# Shaping an antibody Fv against a DUF6916 domain-containing protein

A glutamine flanked by two glycines marked the site studied on the target, a DUF6916 domain-containing protein from Chloroflexota. All structures and effects on binding described here were computed predictions, plausible perhaps, but never measured.

Target sequence: MLDKMTKDSFEPYVNQIFNLDLDGQGLVPLQLTSVVSHPAYSGYQRAAPEGATLRQEGFTLTFRGPTRPALPQRMYNLAHESIGKLDMIFLVPVGEDGHGRIYEAVFN

Starting Fv: VH: QVQLLQSGAELVRPGSSVKISCKASGYTFTDHYMHWVKQRPGQGLEWIGQIDPKKGKTHYNGNFRDKATLTADKSSSTAYMHLSSLTSEDSAVYFCARFLSLLNALDYWGQGTLVTVSA VL: DIQMTQSPASLSVSVGETVTITCRASENIILMLIWYQQKQGKSPQLLVYAASKLADGVPSRFSGSGSGTQYSLKINSLQSEDFGSYYCQHYEYMLLTFGAGTKLEIK

Predicted starting complex, target first:
Amino acid sequence: MLDKMTKDSFEPYVNQIFNLDLDGQGLVPLQLTSVVSHPAYSGYQRAAPEGATLRQEGFTLTFRGPTRPALPQRMYNLAHESIGKLDMIFLVPVGEDGHGRIYEAVFN
Amino acid sequence: QVQLLQSGAELVRPGSSVKISCKASGYTFTDHYMHWVKQRPGQGLEWIGQIDPKKGKTHYNGNFRDKATLTADKSSSTAYMHLSSLTSEDSAVYFCARFLSLLNALDYWGQGTLVTVSA
Amino acid sequence: DIQMTQSPASLSVSVGETVTITCRASENIILMLIWYQQKQGKSPQLLVYAASKLADGVPSRFSGSGSGTQYSLKINSLQSEDFGSYYCQHYEYMLLTFGAGTKLEIK
């Protein structure tokens, strides 16, 4: 299910809240701030058979969360009102500014 | 029907202590954190702290760390707040309130317990 | 810690008027804002959670809005039972902060 999602699956929901369930201790809101496509990194440079040109682009979701808690890098379960459950999302903290903590989830 | 029933009013002397109870019914007591809130006469709400009634873990507002001690008794579905070294600044109504994690909010409140500290 | 600045401190209004109460956070709180109503001599009651979602049984004349650092509670066509005090509250993972409150009085 998650492996079938694309940039278009998320783009309508930019600026909307994705709730992270922190093991029953309350919901941590993560605001989706951007969805950006990129080449899917297979890590190979030139030995690809032609017919295997990558048909699937990767994409990155960027979220803004509250200053507390600081979420460590790990898998989390998220949910969105329209999309539903988004289990096993790998979040990577990538920064913080005066407006919150920034996280990325990369889909390859 | 969720209900939080608090113990009755207390009239106490400065330097003493008081223990307020909050008996929960209508839900599984250990599934929800319990919070405590202070309201001085004619003033706003001030958060005191919280307790996980399942594990007994607490977290306090720094202003209350040396004033309040929160406990819970799973067998009686009752949360307690002990206030120590009372002064006139502790005269207030004290509320217990249930935390509903799905809303990130205090959805049910006790009726309040008036504590009056008088010389 | 995040400070919540609630205004006005009090407001004298008549039944049927529309009222707006504001709450400003010192930092972006990402819709983690709750509103409570406290009628005279009673316990607070949950009105709004997640900045804009009405708690069960709350009349539709109440609405919450806002984002970032600026949030509002609006009461359309005020009723006599709406008089009392209103508090915003920020929840920050195991930490609750209340605004100072707004007392809504009959004119």
């Amino acid at each position: 299910m998650l492996d079938k999602m694309t940039k278009d699956s998320f783009e309508p929901y930019v600026n909307q809240i994705f709730n992270l369930d922190l093991d029953g201790q309350g919901l941590v809101p993560l605001q989706l701030t951007s969805v950006v496509s990129h080449p899917a990194y297979s890590g190979y440079q030139r030995a690809a058979p032609e017919g295997a040109t990558l048909r699937q682009e990767g994409f990155t979701l960027t979220f803004r969360g509250p200053t507390r808690p600081a979420l460590p890098q790990r898998m989390y379960n998220l949910a969105h009102e329209s999309i539903g459950k988004l289990d096993m999302i790998f979040l990577v903290p990538v920064g913080e500014d005066g407006h919150g903590r920034i996280y990325e989830a990369v889909f390859n | 029907q969720v209900q939080l029933l608090q113990s009755g009013a207390e009239l106490v002397r400065p330097g003493s202590s008081v223990k307020i109870s909050c008996k929960a019914s209508g839900y599984t007591f250990t599934d929800h954190y319990m919070h405590w809130v202070k309201q001085r006469p004619g003033q706003g709400l001030e958060w005191i702290g919280q307790i996980d009634p399942k594990k007994g873990k607490t977290h306090y507002n720094g202003n209350f760390r040396d004033k309040a001690t929160l406990t819970a008794d799973k067998s009686s579905s009752t949360a307690y707040m002990h206030l120590s070294s009372l002064t006139s600044e502790d005269s207030a109504v004290y509320f217990c309130a249930r935390f509903l994690s799905l809303l990130n909010a205090l959805d049910y409140w006790g009726q309040g317990t008036l504590v009056t500290v008088s010389a | 810690d995040i400070q919540m600045t609630q205004s006005p401190a009090s407001l004298s209004v008549s039944v049927g008027e529309t009222v707006t109460i504001t709450c400003r956070a010192s930092e972006n709180i990402i819709l983690m804002l709750i509103w409570y109503q406290q009628k005279q001599g009673k316990s607070p009651q949950l009105l709004v959670y997640a900045a804009s979602k009405l708690a069960d049984g709350v009349p539709s004349r109440f609405s919450g809005s806002g984002s970032g650092t600026q949030y509002s509670l609006k009461i359309n066509s005020l009723q006599s039972e709406d008089f009392g005090s209103y508090y915003c509250q920020h929840y920050e993972y195991m930490l609750l902060t209340f605004g100072a409150g707004t007392k809504l009085e009959i004119k």

Binder residues are labelled HC (heavy chain) or LC (light chain) and numbered sequentially along each; unlabelled residues belong to the target.

In the starting model, the first lead, LC Tyr91 and LC Tyr93 hydrogen-bonded to that glutamine, Gln25, and HC Asn104 to the backbone of Leu27. LC Ile30 lay against Pro29, Arg64, Gly65 and Pro66. Salt bridges joined LC Asp1 and LC Glu92 to Arg68, and LC Lys53 to Glu81.

## Variant 1

The mutations HC Ser101 to Thr, LC Glu27 to Pro and LC Glu92 to Ser were predicted to impair binding. No reliable pose emerged. Removing the glutamates that had hydrogen-bonded to Thr67 and paired with Arg68 may have contributed, but the three effects could not be separated.

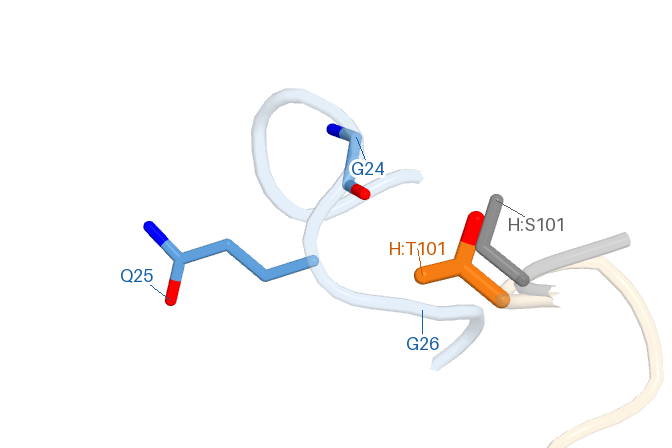
HC Ser101 (gray) to Thr (orange), overlaid on the earlier pose, with target Gly24, Gln25 and Gly26 (blue). Throughout, dashed lines are the polar contacts of just the one model drawn; the discussion ignores those that don't recur across predictions.

## Variant 2

For HC Tyr33 to Trp with LC Leu31 to Ile, the prediction was better binding. In CDR-H1, the new ring still only grazed Gln25, while in CDR-L1 the isoleucine kept leucine's contact with Ile17. LC Ile30 gained Ile17 but left Arg64, and the hydrogen bond to Thr67 disappeared. These shifts did not clearly explain the gain. Both mutations were carried forward.

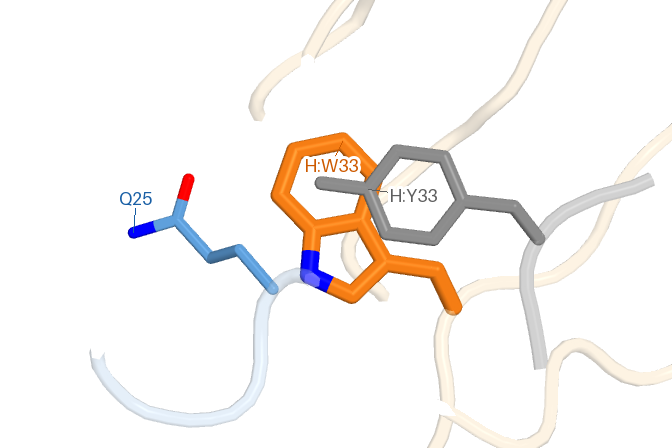
HC Tyr33 to Trp, beside Gln25.

## Variant 3

With HC Leu102 to Val and LC Ile29 to Phe, the Fv was expected to bind less strongly. The valine, like the leucine, merely brushed Leu27. The phenylalanine reached Pro66, but LC Ile30 lost Gly65 and Pro66 and LC Ile31 lost Ile17, suggesting that the ring displaced its CDR-L1 neighbours.

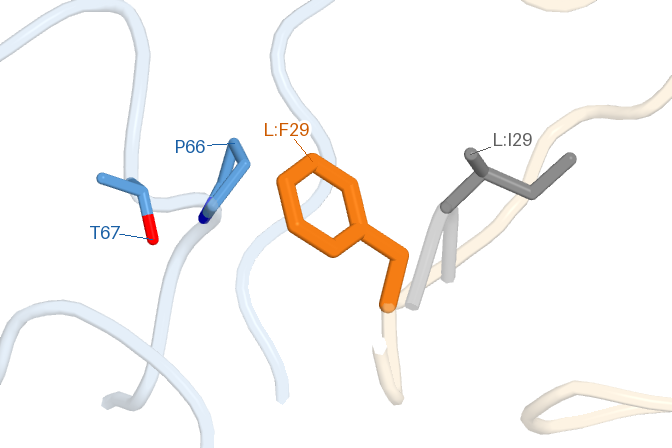
LC Ile29 to Phe, with Pro66 and Thr67.

## Variant 4

Predicted affinity after LC Glu92 to Gln stood about level with that of the current lead, which was retained. This CDR-L3 residue still rested against Arg68, exchanging its salt bridge for a hydrogen bond to the arginine's backbone. The negative charge therefore seemed dispensable.

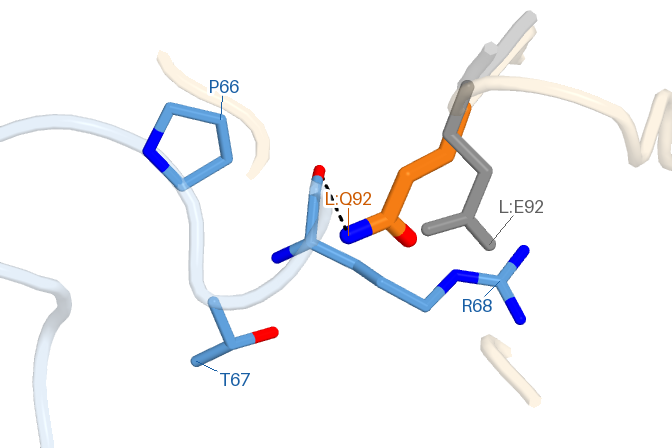
LC Glu92 to Gln, with Pro66, Thr67 and Arg68.

## Variant 5

Changing LC Asn28 to Arg and LC Ile29 to Leu brought a large predicted impairment. The original residues had lightly touched His99 and Pro29, respectively, and neither replacement held a steady contact. Such small losses hardly explained the result; an altered CDR-L1 shape was one possibility.

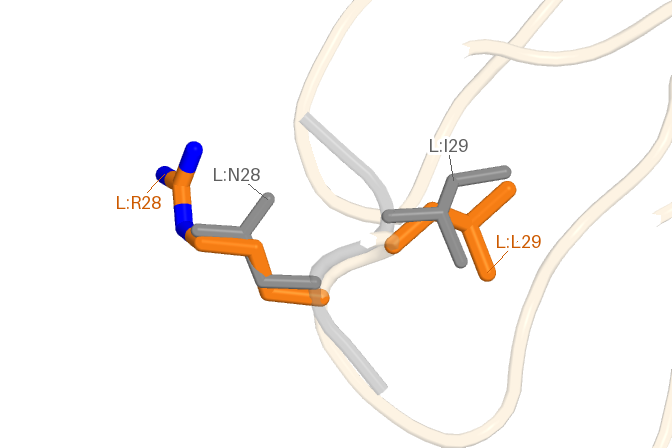
LC Asn28 to Arg and LC Ile29 to Leu, with the old binder overlaid on the new pose.

## Variant 6

For HC Ser101 to Asn, the prediction was worse binding. In CDR-H3, serine had skimmed the stretch from Gly24 to Leu27, whereas asparagine pressed against Gly26. So close to the target backbone, there may have been little room for a larger group.

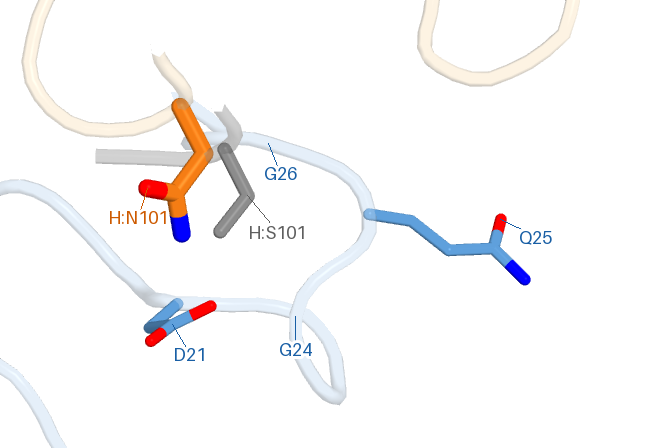
HC Ser101 to Asn, with Asp21, Gly24, Gln25 and Gly26.

## Variant 7

Carrying HC Ser101 to Pro and LC Tyr93 to Ile, the Fv was expected to bind less strongly. Proline made only glancing contacts. Isoleucine kept the tyrosine's packing against Leu22, Gln25 and Pro69 and added Gly26, but lost its hydrogen bond to Gln25. Either that loss or proline's backbone constraint could have been responsible.

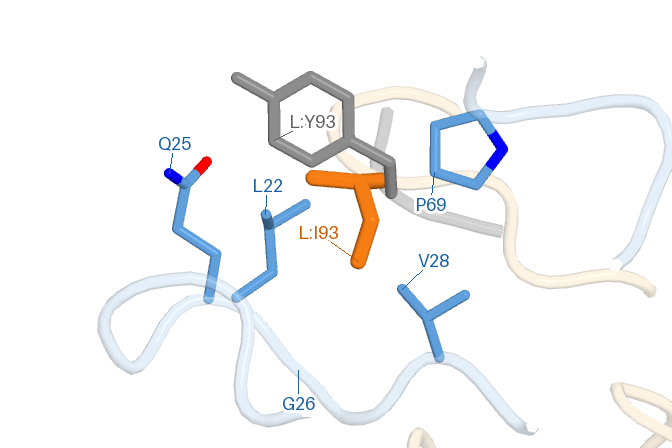
LC Tyr93 to Ile, with Leu22, Gln25, Gly26 and Pro69.

## Variant 8

Predicted affinity after LC Tyr91 to Arg fell far below that of the current lead. The tyrosine had hydrogen-bonded to the Gln25 backbone, and with arginine the Fv could not be placed reliably. A flexible, charged side chain apparently could not replace the rigid phenol.

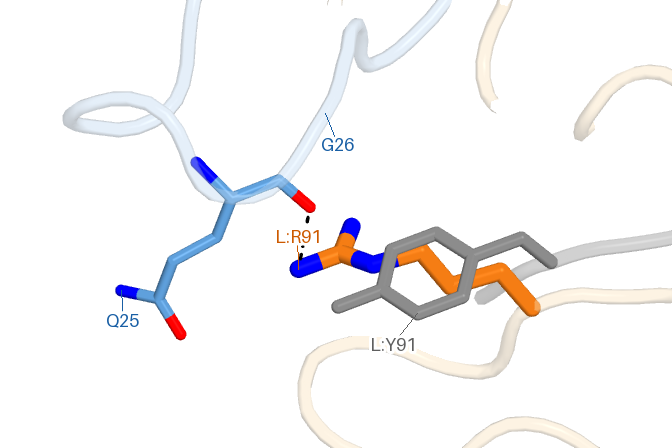
LC Tyr91 to Arg, with Gln25 and Gly26.

## Variant 9

The mutations LC Ile30 to Phe and LC Glu92 to Asp had essentially no net predicted effect and were not kept. Aspartate preserved the Arg68 salt bridge. Phenylalanine retained Pro66 but exchanged Ile17, Pro29 and Gly65 for His99 and Gly100. New HC contacts with Gln25 perhaps offset losses that included the Glu81 salt bridge.

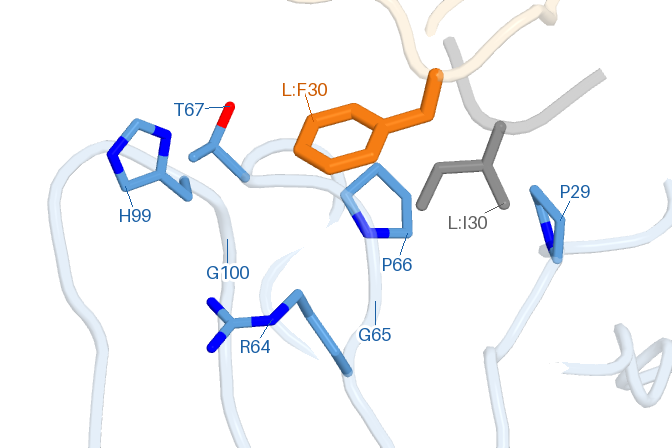
LC Ile30 to Phe, with Pro29, Pro66, His99 and Gly100.

## Variant 10

For HC Phe99 to Asn, HC Leu102 to Tyr and LC Tyr91 to Phe, the prediction was far worse binding. The pose became uncertain. The variant had simultaneously removed a ring from Gly26, added bulk near Leu27 and deleted the hydroxyl suited to bonding with the Gln25 backbone.

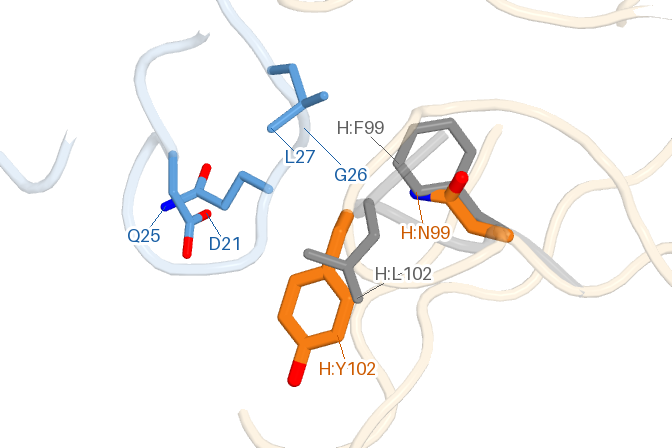
HC Leu102 to Tyr and HC Phe99 to Asn, overlaid on the earlier pose, with Gln25, Gly26 and Leu27.

## Variant 11

With LC Ile30 to Val and LC Tyr93 to Val, weaker binding was expected. The first valine no longer reached Ile17, and the second lost Pro69 and the Gln25 hydrogen bond. New LC contacts with Thr67 and Arg68 apparently did not compensate for the shorter side chains.

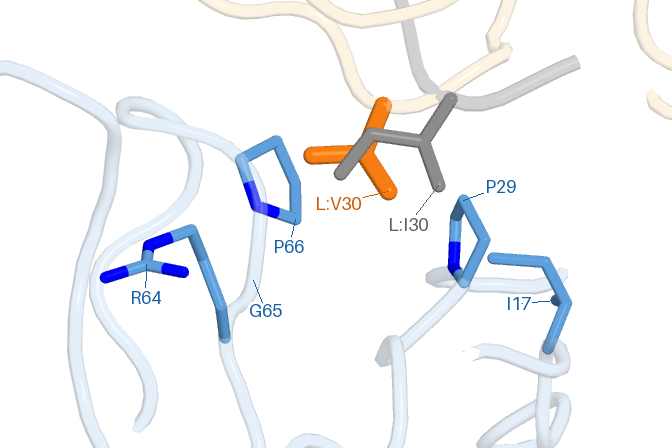
LC Ile30 to Val, with Ile17, Pro29, Gly65 and Pro66.

## Variant 12

Computed affinity after HC Ser101 to Thr, now alone, stood below that of the current lead. Threonine settled against Gly26, which serine had only skimmed, while HC Phe99 lost Gly26 and LC Ile30 lost Ile17. As with asparagine, extra bulk seemed to disturb a close fit.

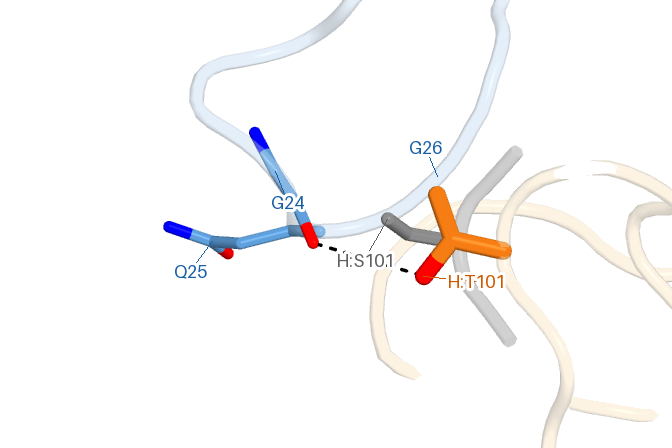
HC Ser101 to Thr, with Gly24, Gln25 and Gly26.

## Variant 13

Changing HC Phe99 to His severely impaired predicted binding. Phenylalanine had covered Gly26, and histidine yielded no dependable pose. Glycine leaves its backbone exposed, a surface that probably suited the larger, nonpolar ring better than a polar imidazole.

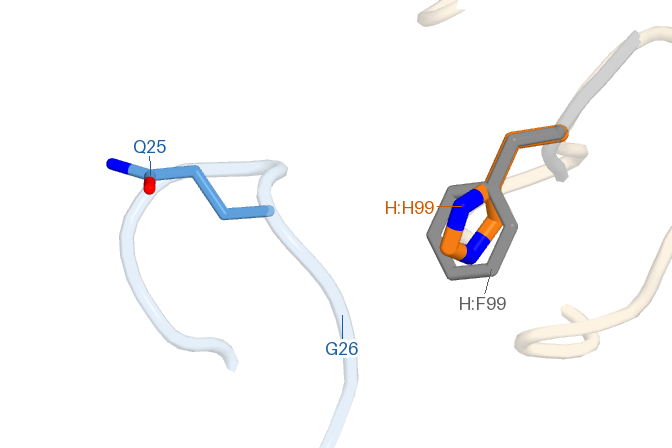
HC Phe99 to His, overlaid on the earlier pose, with Gln25 and Gly26.

## Variant 14

For HC Ser101 to Arg, LC Ile30 to Trp and LC Tyr91 to Arg, the prediction was far worse binding. No trustworthy complex was obtained. Replacing the tyrosine bonded to Gln25 with arginine had already been very damaging alone, so little could be inferred about the other mutations.

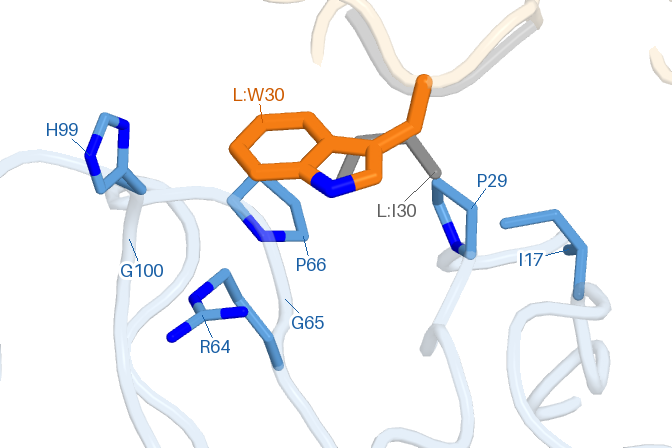
LC Ile30 to Trp, with Ile17, Pro29, Pro66 and His99.

## Variant 15

With HC Asn104 to Asp, LC Ile30 to Tyr and LC Tyr93 to Asn, the Fv was expected to bind far less strongly. Its placement was unresolved. Aspartate lacks the amide donor that may have bonded to the Leu27 backbone, and asparagine offers less surface than tyrosine to Leu22 and Pro69, but no single cause was isolated.

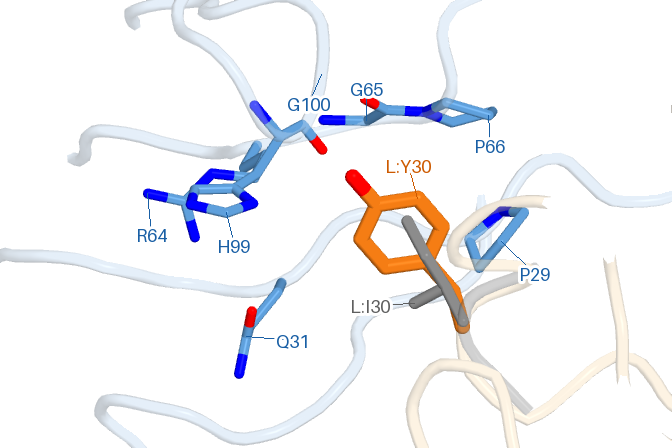
LC Ile30 to Tyr, overlaid on the earlier pose, with Pro29, Gln31, Arg64 and Pro66.

## Variant 16

Predicted affinity after HC Leu102 to Val, LC Ile30 to Met and LC Glu92 to Gln rose above that of the current lead. Valine still brushed Leu27, methionine kept isoleucine's partners, and glutamine again traded the Arg68 salt bridge for a backbone hydrogen bond. LC Ile31 lost Ile17. The contacts left the improvement unexplained, and all three mutations were carried forward.

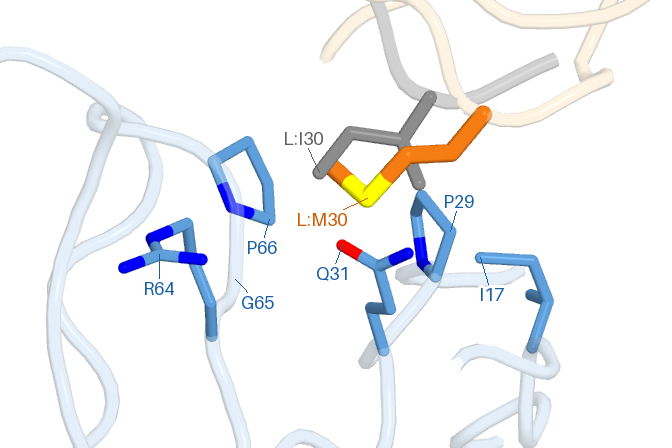
LC Ile30 to Met, with Ile17, Pro29, Gly65 and Pro66.

## Variant 17

The mutation LC Met30 to Phe enhanced predicted binding and was kept. The ring retained Ile17, Pro29, Gly65 and Pro66 and added Gln31 and Arg64, while LC Ile31 regained Ile17. Broader coverage of this patch probably explained the gain. Phenylalanine had sat differently in variant 9, so its benefit seemed to depend on the surrounding residues.

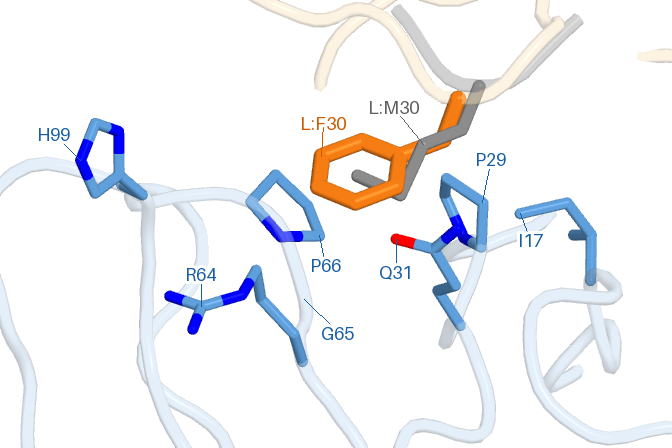
LC Met30 to Phe, with Ile17, Pro29, Gln31, Arg64 and Pro66.

## Variant 18

For HC Phe99 to Tyr with LC Lys53 to Arg, the prediction was far worse binding. Although both mutations were conservative, no convincing pose remained. A hydroxyl added near Gly26, or altered geometry at the Glu81 salt bridge, could have been the cause; the earlier histidine result made the former plausible.

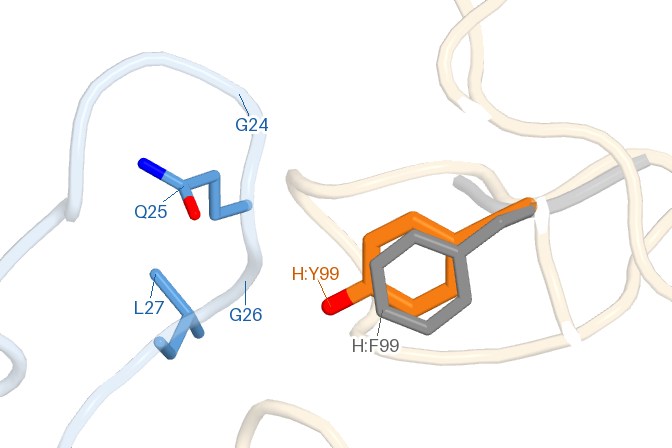
HC Phe99 to Tyr, overlaid on the earlier pose, with Gly24, Gln25, Gly26 and Leu27.

## The final design and the preferences of the site

Variant 17 was the best overall, with a confidently modelled interface and far better predicted binding than the start. Its net mutations were HC Tyr33 to Trp, HC Leu102 to Val, LC Ile30 to Phe, LC Leu31 to Ile and LC Glu92 to Gln.

Final Fv: VH: QVQLLQSGAELVRPGSSVKISCKASGYTFTDHWMHWVKQRPGQGLEWIGQIDPKKGKTHYNGNFRDKATLTADKSSSTAYMHLSSLTSEDSAVYFCARFLSVLNALDYWGQGTLVTVSA VL: DIQMTQSPASLSVSVGETVTITCRASENIFIMLIWYQQKQGKSPQLLVYAASKLADGVPSRFSGSGSGTQYSLKINSLQSEDFGSYYCQHYQYMLLTFGAGTKLEIK

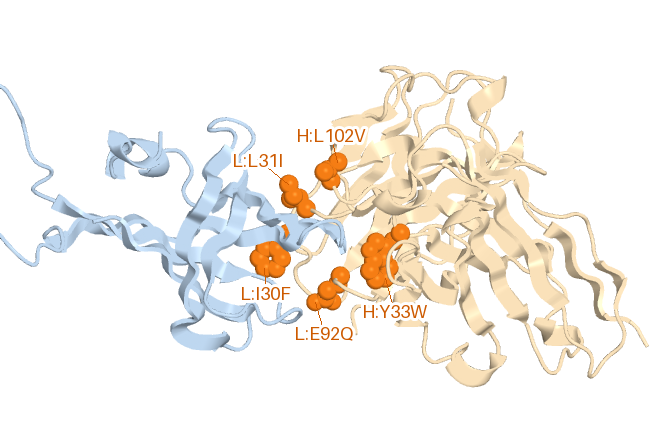
The final complex, with the target pale blue, the binder pale orange and the mutated side chains as orange spheres.

Along Gly24 to Leu27, the predictions favored a close fit to the target backbone: a nonpolar ring at HC Phe99, a small side chain at HC Ser101, and neutral hydrogen-bonding groups at LC Tyr91 and, less certainly, HC Asn104. LC Tyr93 covered Leu22, Gln25 and Pro69, although it was never mutated alone. The patch around Ile17, Pro29 and Pro66 favored a broad hydrophobic residue, LC Phe30 in the final context, flanked by LC Ile31 and LC Met32. Arg68 accepted an acid or an amide at LC position 92, and the salt bridges of LC Asp1 and LC Lys53 remained.

The predictions disfavored polar replacements for HC Phe99, larger residues at HC position 101 and arginine at LC position 91. On the weaker evidence of combined mutations, they also argued against shrinking LC Tyr93 or altering LC positions 28 and 29.